# A minibinder against the flagellar protein FlgG

Target, flagellar biosynthesis protein FlgG from Rhodospirillales (possibly one domain of it): MIQGFSISVSGLMAQSKRLAVSADNVANMRSRGVDPEGPAEQPGAYRPQRVVDVTAGGGGVRGEVRPIAPASVETYEPSSPDADAEGRVNRPNVNLAEELVTQIQAQRAYEANAAAIRTQDEVTESLLDIKS

Starting binder, a 93-residue minibinder: DEEILEFIMERLEVLISFMKGHPGMYRRLKRYKEVLEENPREVRKYLKKFIDEFLKETKPFMQKNKERLLENIAEYAGEEEEEEERRRRRRRR

The predicted pose of the binder on its target:
């Protein structure tokens, strides 16, 4: 009983985090991408991220933020002030279609977990009414 | 009885663990735990309250993140269309 509650709560929180990370990725699609030939620290470069599920204590899962690999892709943007002599720019490795799919899946999973929590709340309330 | 109280306290601990990043709700949930530890007969008074408060706090965050994501996607798509149109016009001149 408590294990199912923990699973539902962890799943619900992971979906909100998944949307937040996805929104950050999209907001930064036009930011400077990591130069794979450059130094390890590149201030101002955006490293896109995604949420992965990891096992949490108590039998649930928690969403953990991890970097996407490769962190950047090379694009042709000759009018960009960041472009090299050949008009090439490194941009964060973000796929817009995948981020839209993430929205749909996260919304559905959030609703399922919220419903599970509400059902468990109703069961507990019924048990207390019976005992009283 | 003692089993119901113990069951509720375990659920409260789960919620507290997930709300560490939300200081207001975290403090409120910890206060509920303290009150129940001192007044175990009050369990029925707080049973539905902290579940309702938890769900009430998370739903707006989910909706806000969804809206932010969709707005960012729409803005990006619109900017791409405008930039491509400007490039086409310059090439024809």
């Amino acid at each position: 009983m408590i294990q199912g509650f923990s699973i539902s709560v962890s799943g619900l929180m992971a979906q909100s985090k998944r949307l937040a990370v996805s929104a950050d990725n999209v907001a930064n699609m036009r930011s400077r991408g990591v130069d794979p030939e450059g130094p390890a620290e590149q201030p101002g470069a955006y490293r896109p991220q995604r949420v992965v599920d990891v096992t949490a204590g108590g039998g649930g899962v928690r969403g953990e933020v991890r970097p996407i690999a490769p962190a950047s892709v090379e694009t042709y943007e000759p009018s960009s002030p960041d472009a090299d002599a050949e008009g090439r720019v490194n941009r964060p490795n973000v796929n817009l279609a995948e981020e839209l799919v993430t929205q749909i899946q996260a919304q559905r999973a959030y609703e399922a977990n919220a419903a599970a929590i509400r059902t468990q709340d109703e069961v507990t309330e019924s048990l207390l009414d019976i005992k009283s | 009885d003692e089993e119901i109280l113990e069951f509720i306290m375990e659920r409260l601990e789960v919620l507290i663990s997930f709300m560490k990043g939300h200081p207001g709700m975290y403090r409120r949930l910890k206060r509920y735990k303290e009150v129940l530890e001192e007044n175990p007969r009050e369990v029925r008074k707080y049973l539905k309250k902290f579940i309702d408060e938890f769900l009430k706090e998370t739903k707006p965050f989910m909706q806000k993140n969804k809206e932010r994501l969709l707005e960012n996607i729409a803005e990006y798509a619109g900017e791409e269309e405008e930039e491509e149109e400007r490039r086409r016009r310059r090439r024809r001149r």

FlgG builds the distal rod of the bacterial flagellum. The site lies on two helical stretches of the target. One is near its N-terminus, where I2, F5, V9, L12, M13 and L19 offer a largely nonpolar surface. The other runs from L96 to D129 and mixes nonpolar residues with charged ones such as R118, D121, E125 and D129. Target loop residues M29 and R30 close one end.

The starting binder used its helices 1 and 3. On helix 1, L15 and F18 packed against V9 of the target. On helix 3, F54, M62, L69 and I73 covered more nonpolar surface, while D52 paired with R118, R68 with D24, and E79, E80 and E83 with R30.

All structures here are computed, and the effect of each sequence change was read from a prediction model's interface score, not measured. Each trial was compared with the best design so far.

## Trial 1: positions 11 and 58

The replacements were R to I at position 11 and T to M at position 58. Predicted affinity was far lower, and the starting design was kept. In it, binder R11 on helix 1 packed on I2 and F5 of the target, while T58 on helix 3 packed on L12 and hydrogen-bonded to Y110. The model found no reliable placement for the variant, so its contacts cannot be read and neither replacement can be singled out.

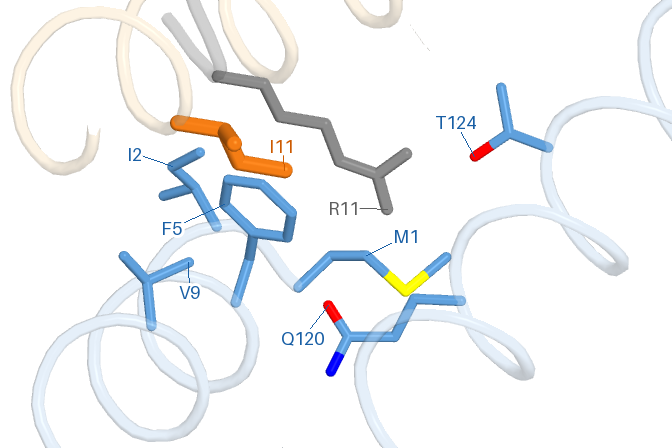
Close-up of R to I at position 11, with the old side chain in gray, the new one in orange and target residues including I2, F5 and T124 in blue. Each close-up shows one of several predicted models, with close polar atoms joined by dashes; the discussion ignores those that don't recur across predictions.

## Trial 2: positions 15 and 52

The replacements were L to N at position 15 and D to N at position 52. Together they were predicted to be severely damaging, and the best design so far stayed in place. L15 on helix 1 had packed on the target's F5 and V9, and D52 on helix 3 had formed a salt bridge with R118, though near the like-charged D121. Asparagine is polar and uncharged, so it probably suits neither spot, but with no trustworthy pose the two effects cannot be separated.

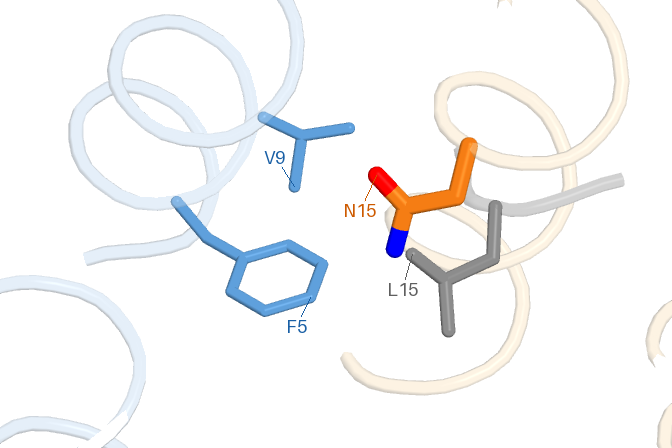
Close-up of L to N at position 15, with target residues F5 and V9.

## Trial 3: positions 5 and 51

The replacements were L to K at position 5 and I to T at position 51. This was a better predicted binder, and both changes were carried forward. Residue 5, on helix 1, had no steady contact with the target before or after. On helix 3, I51 had packed on F5 and D121; T51 gave up F5, kept D121 and added a hydrogen bond to it. A polar side chain beside an acidic residue may explain the gain, although the share owed to K5 is unknown.

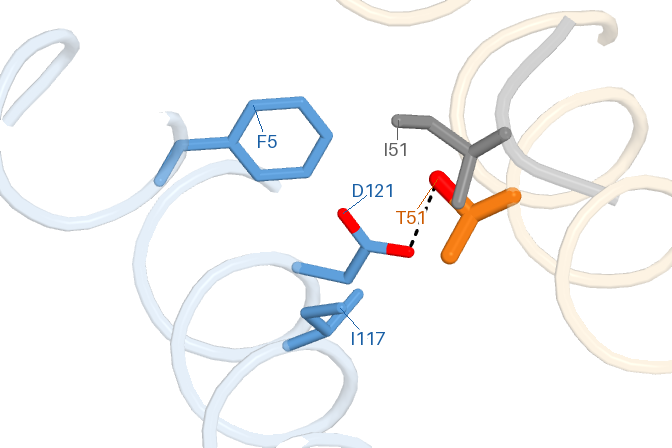
Close-up of I to T at position 51, with target residues F5, I117 and D121.

## Trial 4: positions 43 and 61

The replacements were V to A at position 43 and F to H at position 61, both on helix 3. The design was again superior by the score, and it became the best design so far. Residue 43 touched nothing steadily in either version, and residue 61 only grazed the target's S16 in both. Elsewhere, T51 gained packing on I117 and M62 on A106, while R11 lost a hydrogen bond to T124. These small shifts do not clearly account for the improvement.

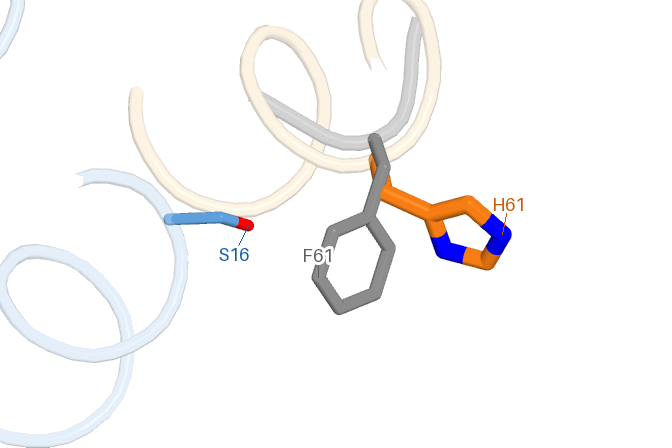
Close-up of F to H at position 61, with target residue S16.

## Trial 5: positions 58 and 72

The replacements were T to F at position 58 and N to V at position 72, both on helix 3. The pair was far inferior by the score and was dropped. F58 packed on L12, M13 and Y110 of the target, more than T58 had, but without the hydrogen bond to Y110. N72 had hydrogen-bonded to the backbone of A23 and packed on V26 and A27; V72 packed only on L96. Valine's side chain cannot hydrogen-bond, which may be part of the cost. M62 also lost its packing on Q15 and S16, so the blame stays shared.

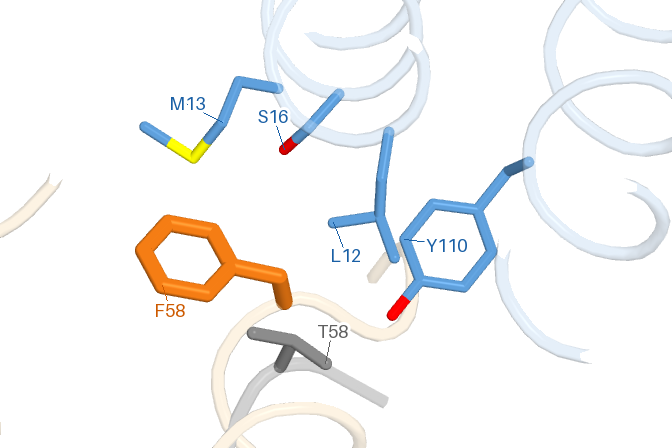
Close-up of T to F at position 58, with target residues L12, M13, S16 and Y110.

## Trial 6: positions 48 and 59

The replacements were K to R at position 48 and K to P at position 59, both on helix 3. Predicted affinity dropped sharply, and the best design so far was unchanged. K48 had sat at the edge of the target's D121 and E125, with only slight contact. K59 had held Y110 through a hydrogen bond from its own backbone. Proline fits poorly within a helix, so P59 is the likelier culprit, but the model gave no dependable pose to confirm it.

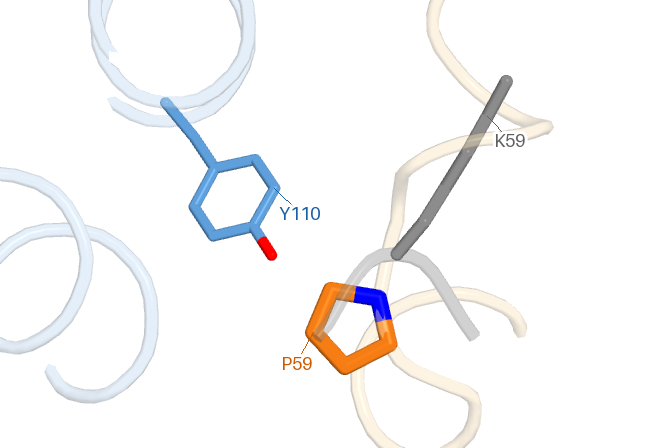
Close-up of K to P at position 59, with target residue Y110.

## Trial 7: positions 7 and 44

The replacements were F to L at position 7, on helix 1, and R to Y at position 44, on helix 3. The result was a poorer predicted binder, and neither was kept. F7 had packed on M1 and T124 of the target; L7 packed on I2 instead. R44 had packed on L128, hydrogen-bonded to its backbone and to S132, and formed a salt bridge with D129. Y44 packed on T124, E125 and L128, but tyrosine has no positive charge to offer D129. That loss may matter, though L7 could contribute too.

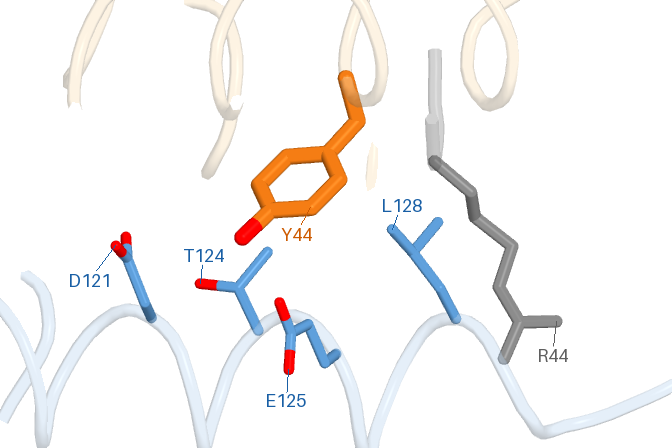
Close-up of R to Y at position 44, with target residues D121, T124, E125 and L128.

## Trial 8: positions 18 and 66

The replacements were F to L at position 18, on helix 1, and K to T at position 66, on helix 3. They were predicted to be strongly damaging together, and the best design so far stood. F18 had packed on V9, S10 and M13 of the target, whereas L18 reached only V9. Residue 66 packed on Q103 either way. Leucine's smaller, non-aromatic side chain probably covers less of this patch, but T66 was not tested apart from it.

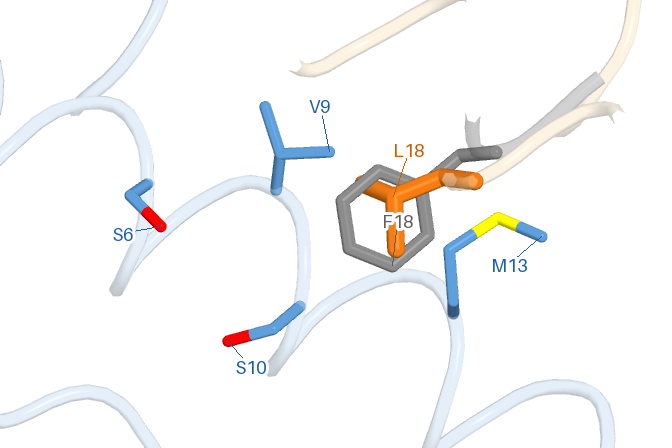
Close-up of F to L at position 18, with target residues S6, V9, S10 and M13.

## Trial 9: positions 18 and 55

The replacements were F to M at position 18 and L to A at position 55. By the score this design was much worse, and it was set aside. M18 packed on S6 and V9 of the target, losing the S10 and M13 contacts of F18. On helix 3, L55 had packed on A114 and R118, and A55 held no steady contact. Alanine is simply small, which likely left a gap there; how the damage divides between the two sites is not known.

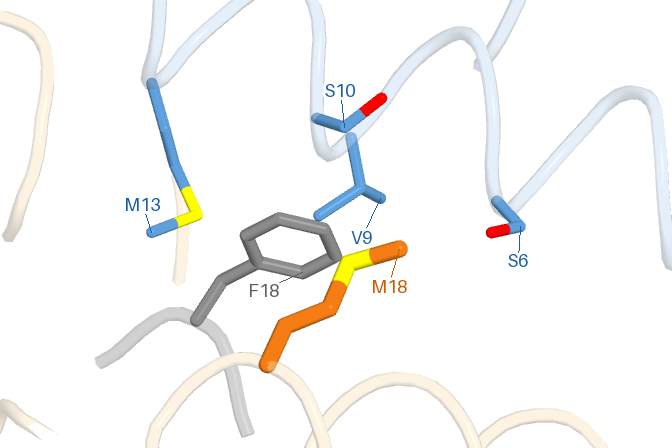
Close-up of F to M at position 18, with target residues S6, V9, S10 and M13.

## Trial 10: positions 18 and 68

The replacements were F to Y at position 18 and R to Y at position 68. Predicted affinity was lower, and the best design so far remained. Y18 kept all of F18's packing on V9, S10 and M13 of the target. On helix 3, R68 had packed on A23, hydrogen-bonded to the backbone of A20 and bridged to D24; Y68 packed only on A27. Losing a positive charge beside D24 is a plausible reason, though this trial alone does not clear Y18.

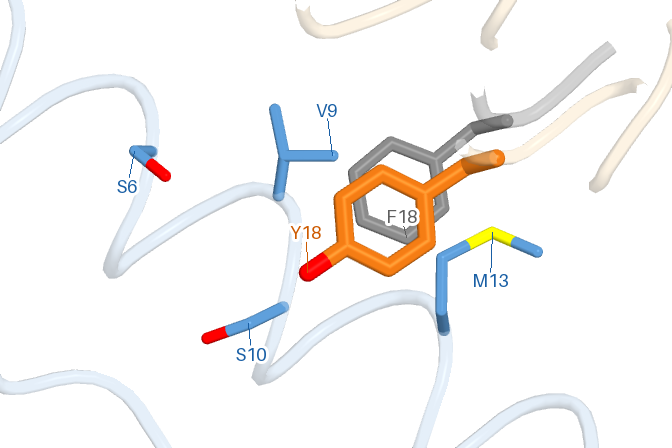
Close-up of F to Y at position 18, with target residues S6, V9, S10 and M13.

## Trial 11: positions 47 and 68

The replacements were L to I at position 47 and R to D at position 68, both on helix 3. The pair was tolerated, with predicted affinity about the same, but it was not carried forward. I47 kept L47's packing on T124 and E125 of the target and added L128. D68 lost the salt bridge with D24 and the hydrogen bond to A20's backbone, and barely met A23. The contacts do not explain why putting an acid near D24 cost so little.

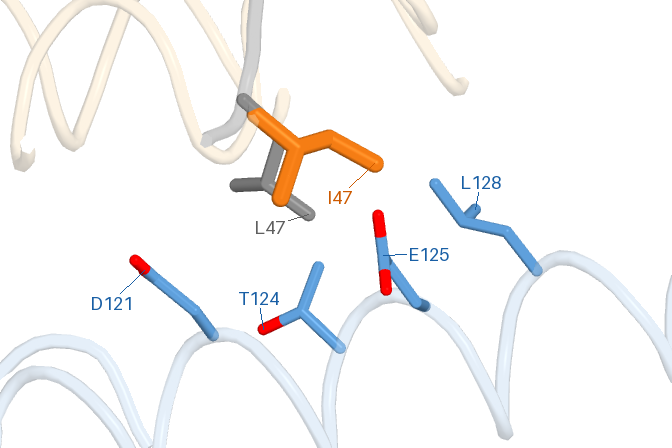
Close-up of L to I at position 47, with target residues D121, T124, E125 and L128.

## Trial 12: positions 62 and 73

The replacements were M to Y at position 62 and I to V at position 73, both on helix 3. Together they were predicted to be neutral, and the best design so far was retained. M62 had packed on Q15, S16, L19, A106 and Y110 of the target; Y62 held S16, L19 and Y110 and exchanged the other two for Q107. V73 kept I73's packing on V26, L96 and L100. Valine is nearly as nonpolar as isoleucine, which fits the small effect.

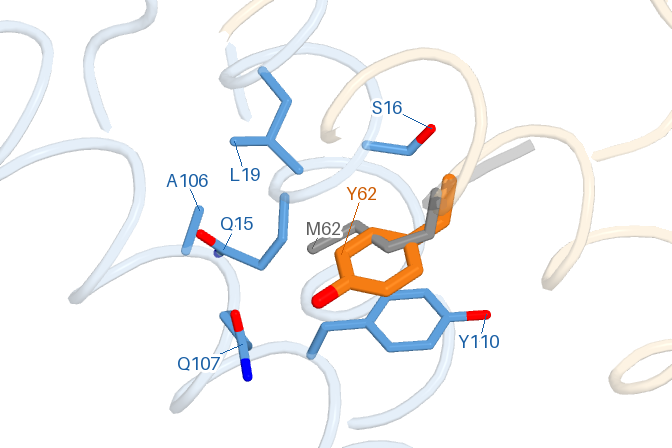
Close-up of M to Y at position 62, with target residues including S16, L19, Q107 and Y110.

## Trial 13: positions 47 and 48

The replacements were L to E at position 47 and K to M at position 48, neighbours on helix 3. The pair was predicted to be highly damaging and was rejected. L47 had packed on T124 and E125 of the target, and K48 had lightly touched D121 and E125. The changes add a negative charge and remove a positive one beside acidic residues, so repulsion is a reasonable inference. The model could not place the variant with confidence, and the two effects stay merged.

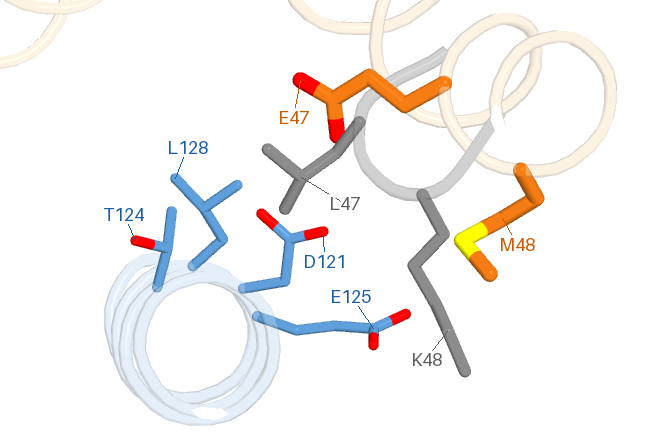
Close-up of L to E at position 47 and K to M at position 48, with target residues D121, T124, E125 and L128.

## Trial 14: positions 1 and 58

The replacements were D to S at position 1, in the leading loop, and T to M at position 58, on helix 3. This was a better predicted binder, and both entered the best design so far. Residue 1 made no steady contact in either version. M58 kept T58's packing on L12 of the target and added M13, while giving up the hydrogen bond to Y110. A larger nonpolar side chain suits that neighbourhood, which may explain the gain, though S1 cannot be ruled out as a contributor.

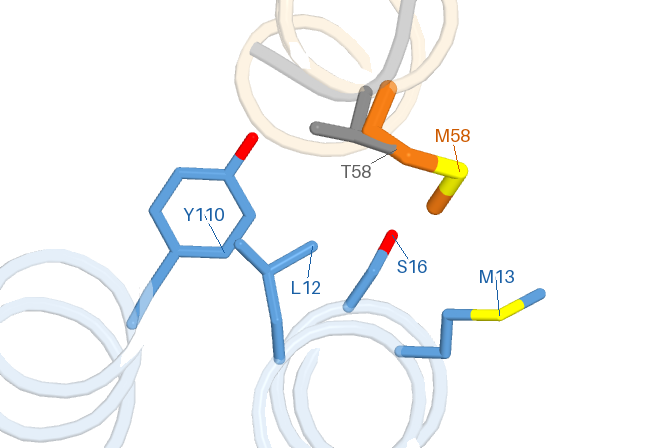
Close-up of T to M at position 58, with target residues L12, M13, S16 and Y110.

## Trial 15: positions 4 and 11

The replacements were I to L at position 4 and R to I at position 11, both on helix 1. Predicted affinity fell, and the design was not adopted. Residue 4 packed on the target's L128 before and after. R11 had packed on I2 and F5 and formed a salt bridge with D121; I11 kept only F5. Isoleucine cannot pair with an acid, so the lost charge is the likelier cause, without being proven.

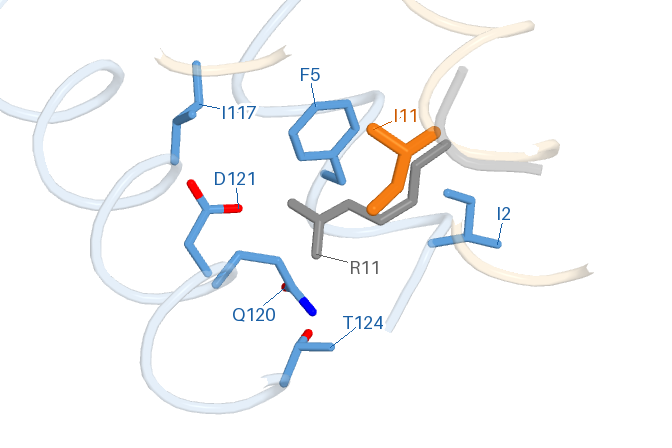
Close-up of R to I at position 11, with target residues including I2, F5 and D121.

## Trial 16: positions 66 and 68

The replacements were K to M at position 66 and R to K at position 68, both on helix 3. The pair was inferior by the score, and the best design so far held. M66 kept K66's packing on L19 and Q103 of the target and added Q107. K68 still packed on A23 but lost R68's hydrogen bond to A20's backbone and its salt bridge with D24. Lysine is positively charged too, so charge alone does not seem to replace arginine here, though M66 may share the blame.

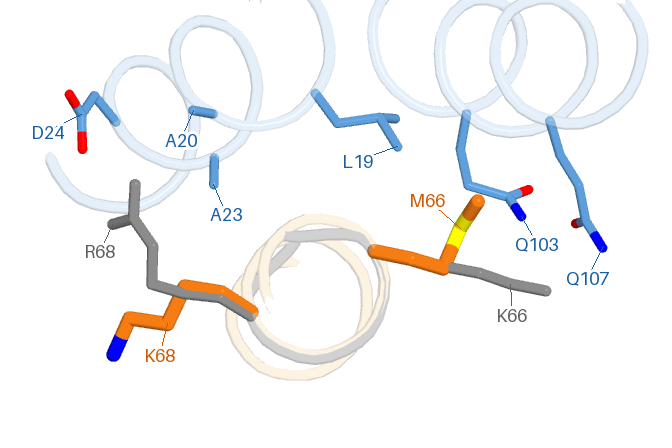
Close-up of K to M at position 66 and R to K at position 68, with target residues including L19, A23, D24 and Q103.

## Trial 17: positions 18 and 79

The replacements were F to Y at position 18, on helix 1, and E to D at position 79, on helix 3. Predicted affinity was essentially unchanged, and the best design so far was left as it was. Y18 again packed on V9, S10 and M13 of the target, as F18 did. D79 kept the salt bridge with R30 and also packed on it. Both replacements preserve the character of the original, aromatic in one case and acidic in the other, which fits the flat result.

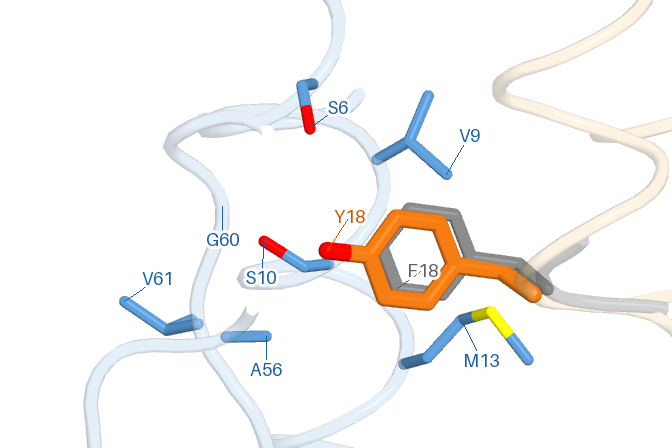
Close-up of F to Y at position 18, with target residues including S6, V9, S10 and M13.

## The best design overall

The design from trial 14 finished as the best. It carries S1, K5, A43, T51, M58 and H61, and its predicted affinity is far higher than that of the starting binder.

Final binder: SEEIKEFIMERLEVLISFMKGHPGMYRRLKRYKEVLEENPREARKYLKKFTDEFLKEMKPHMQKNKERLLENIAEYAGEEEEEEERRRRRRRR

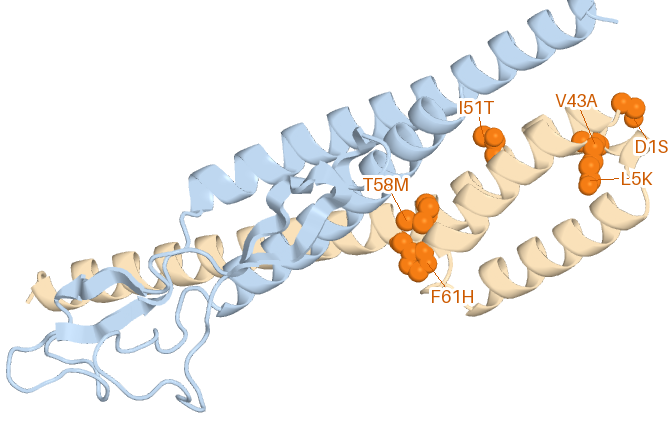
The whole final complex, with the target in pale blue, the binder in pale orange and the side chains that differ from the start as orange spheres.

## What this target wants from a binder

The predictions favor a nonpolar core flanked by matched charges. Against V9, S10 and M13 of the target, position 18 wants an aromatic side chain: Y was tolerated in one pair, while L and M each appeared in a pair that fared far worse. Position 58, near L12 and M13, seems to favor M, although M also appeared in the failed first trial, and F did poorly alongside V72. Nonpolar side chains also look right at 15, 47, 55, 62 and 73, where I47, Y62 and V73 were tolerated.

Around the nonpolar core, charge should oppose charge. Basic residues at 11 and 44 suit D121 and D129, and an acid at 79 suits R30, with E and D about equal. At 51, a small polar T beside D121 is favored. Position 68 is less settled: R was retained, Y and K sat in weaker pairs, yet D was tolerated.

The predictions advise against proline at 59, acid at 47 and the loss of N72, which holds A23's backbone. Most of these warnings come from paired replacements, so they are leads rather than proof.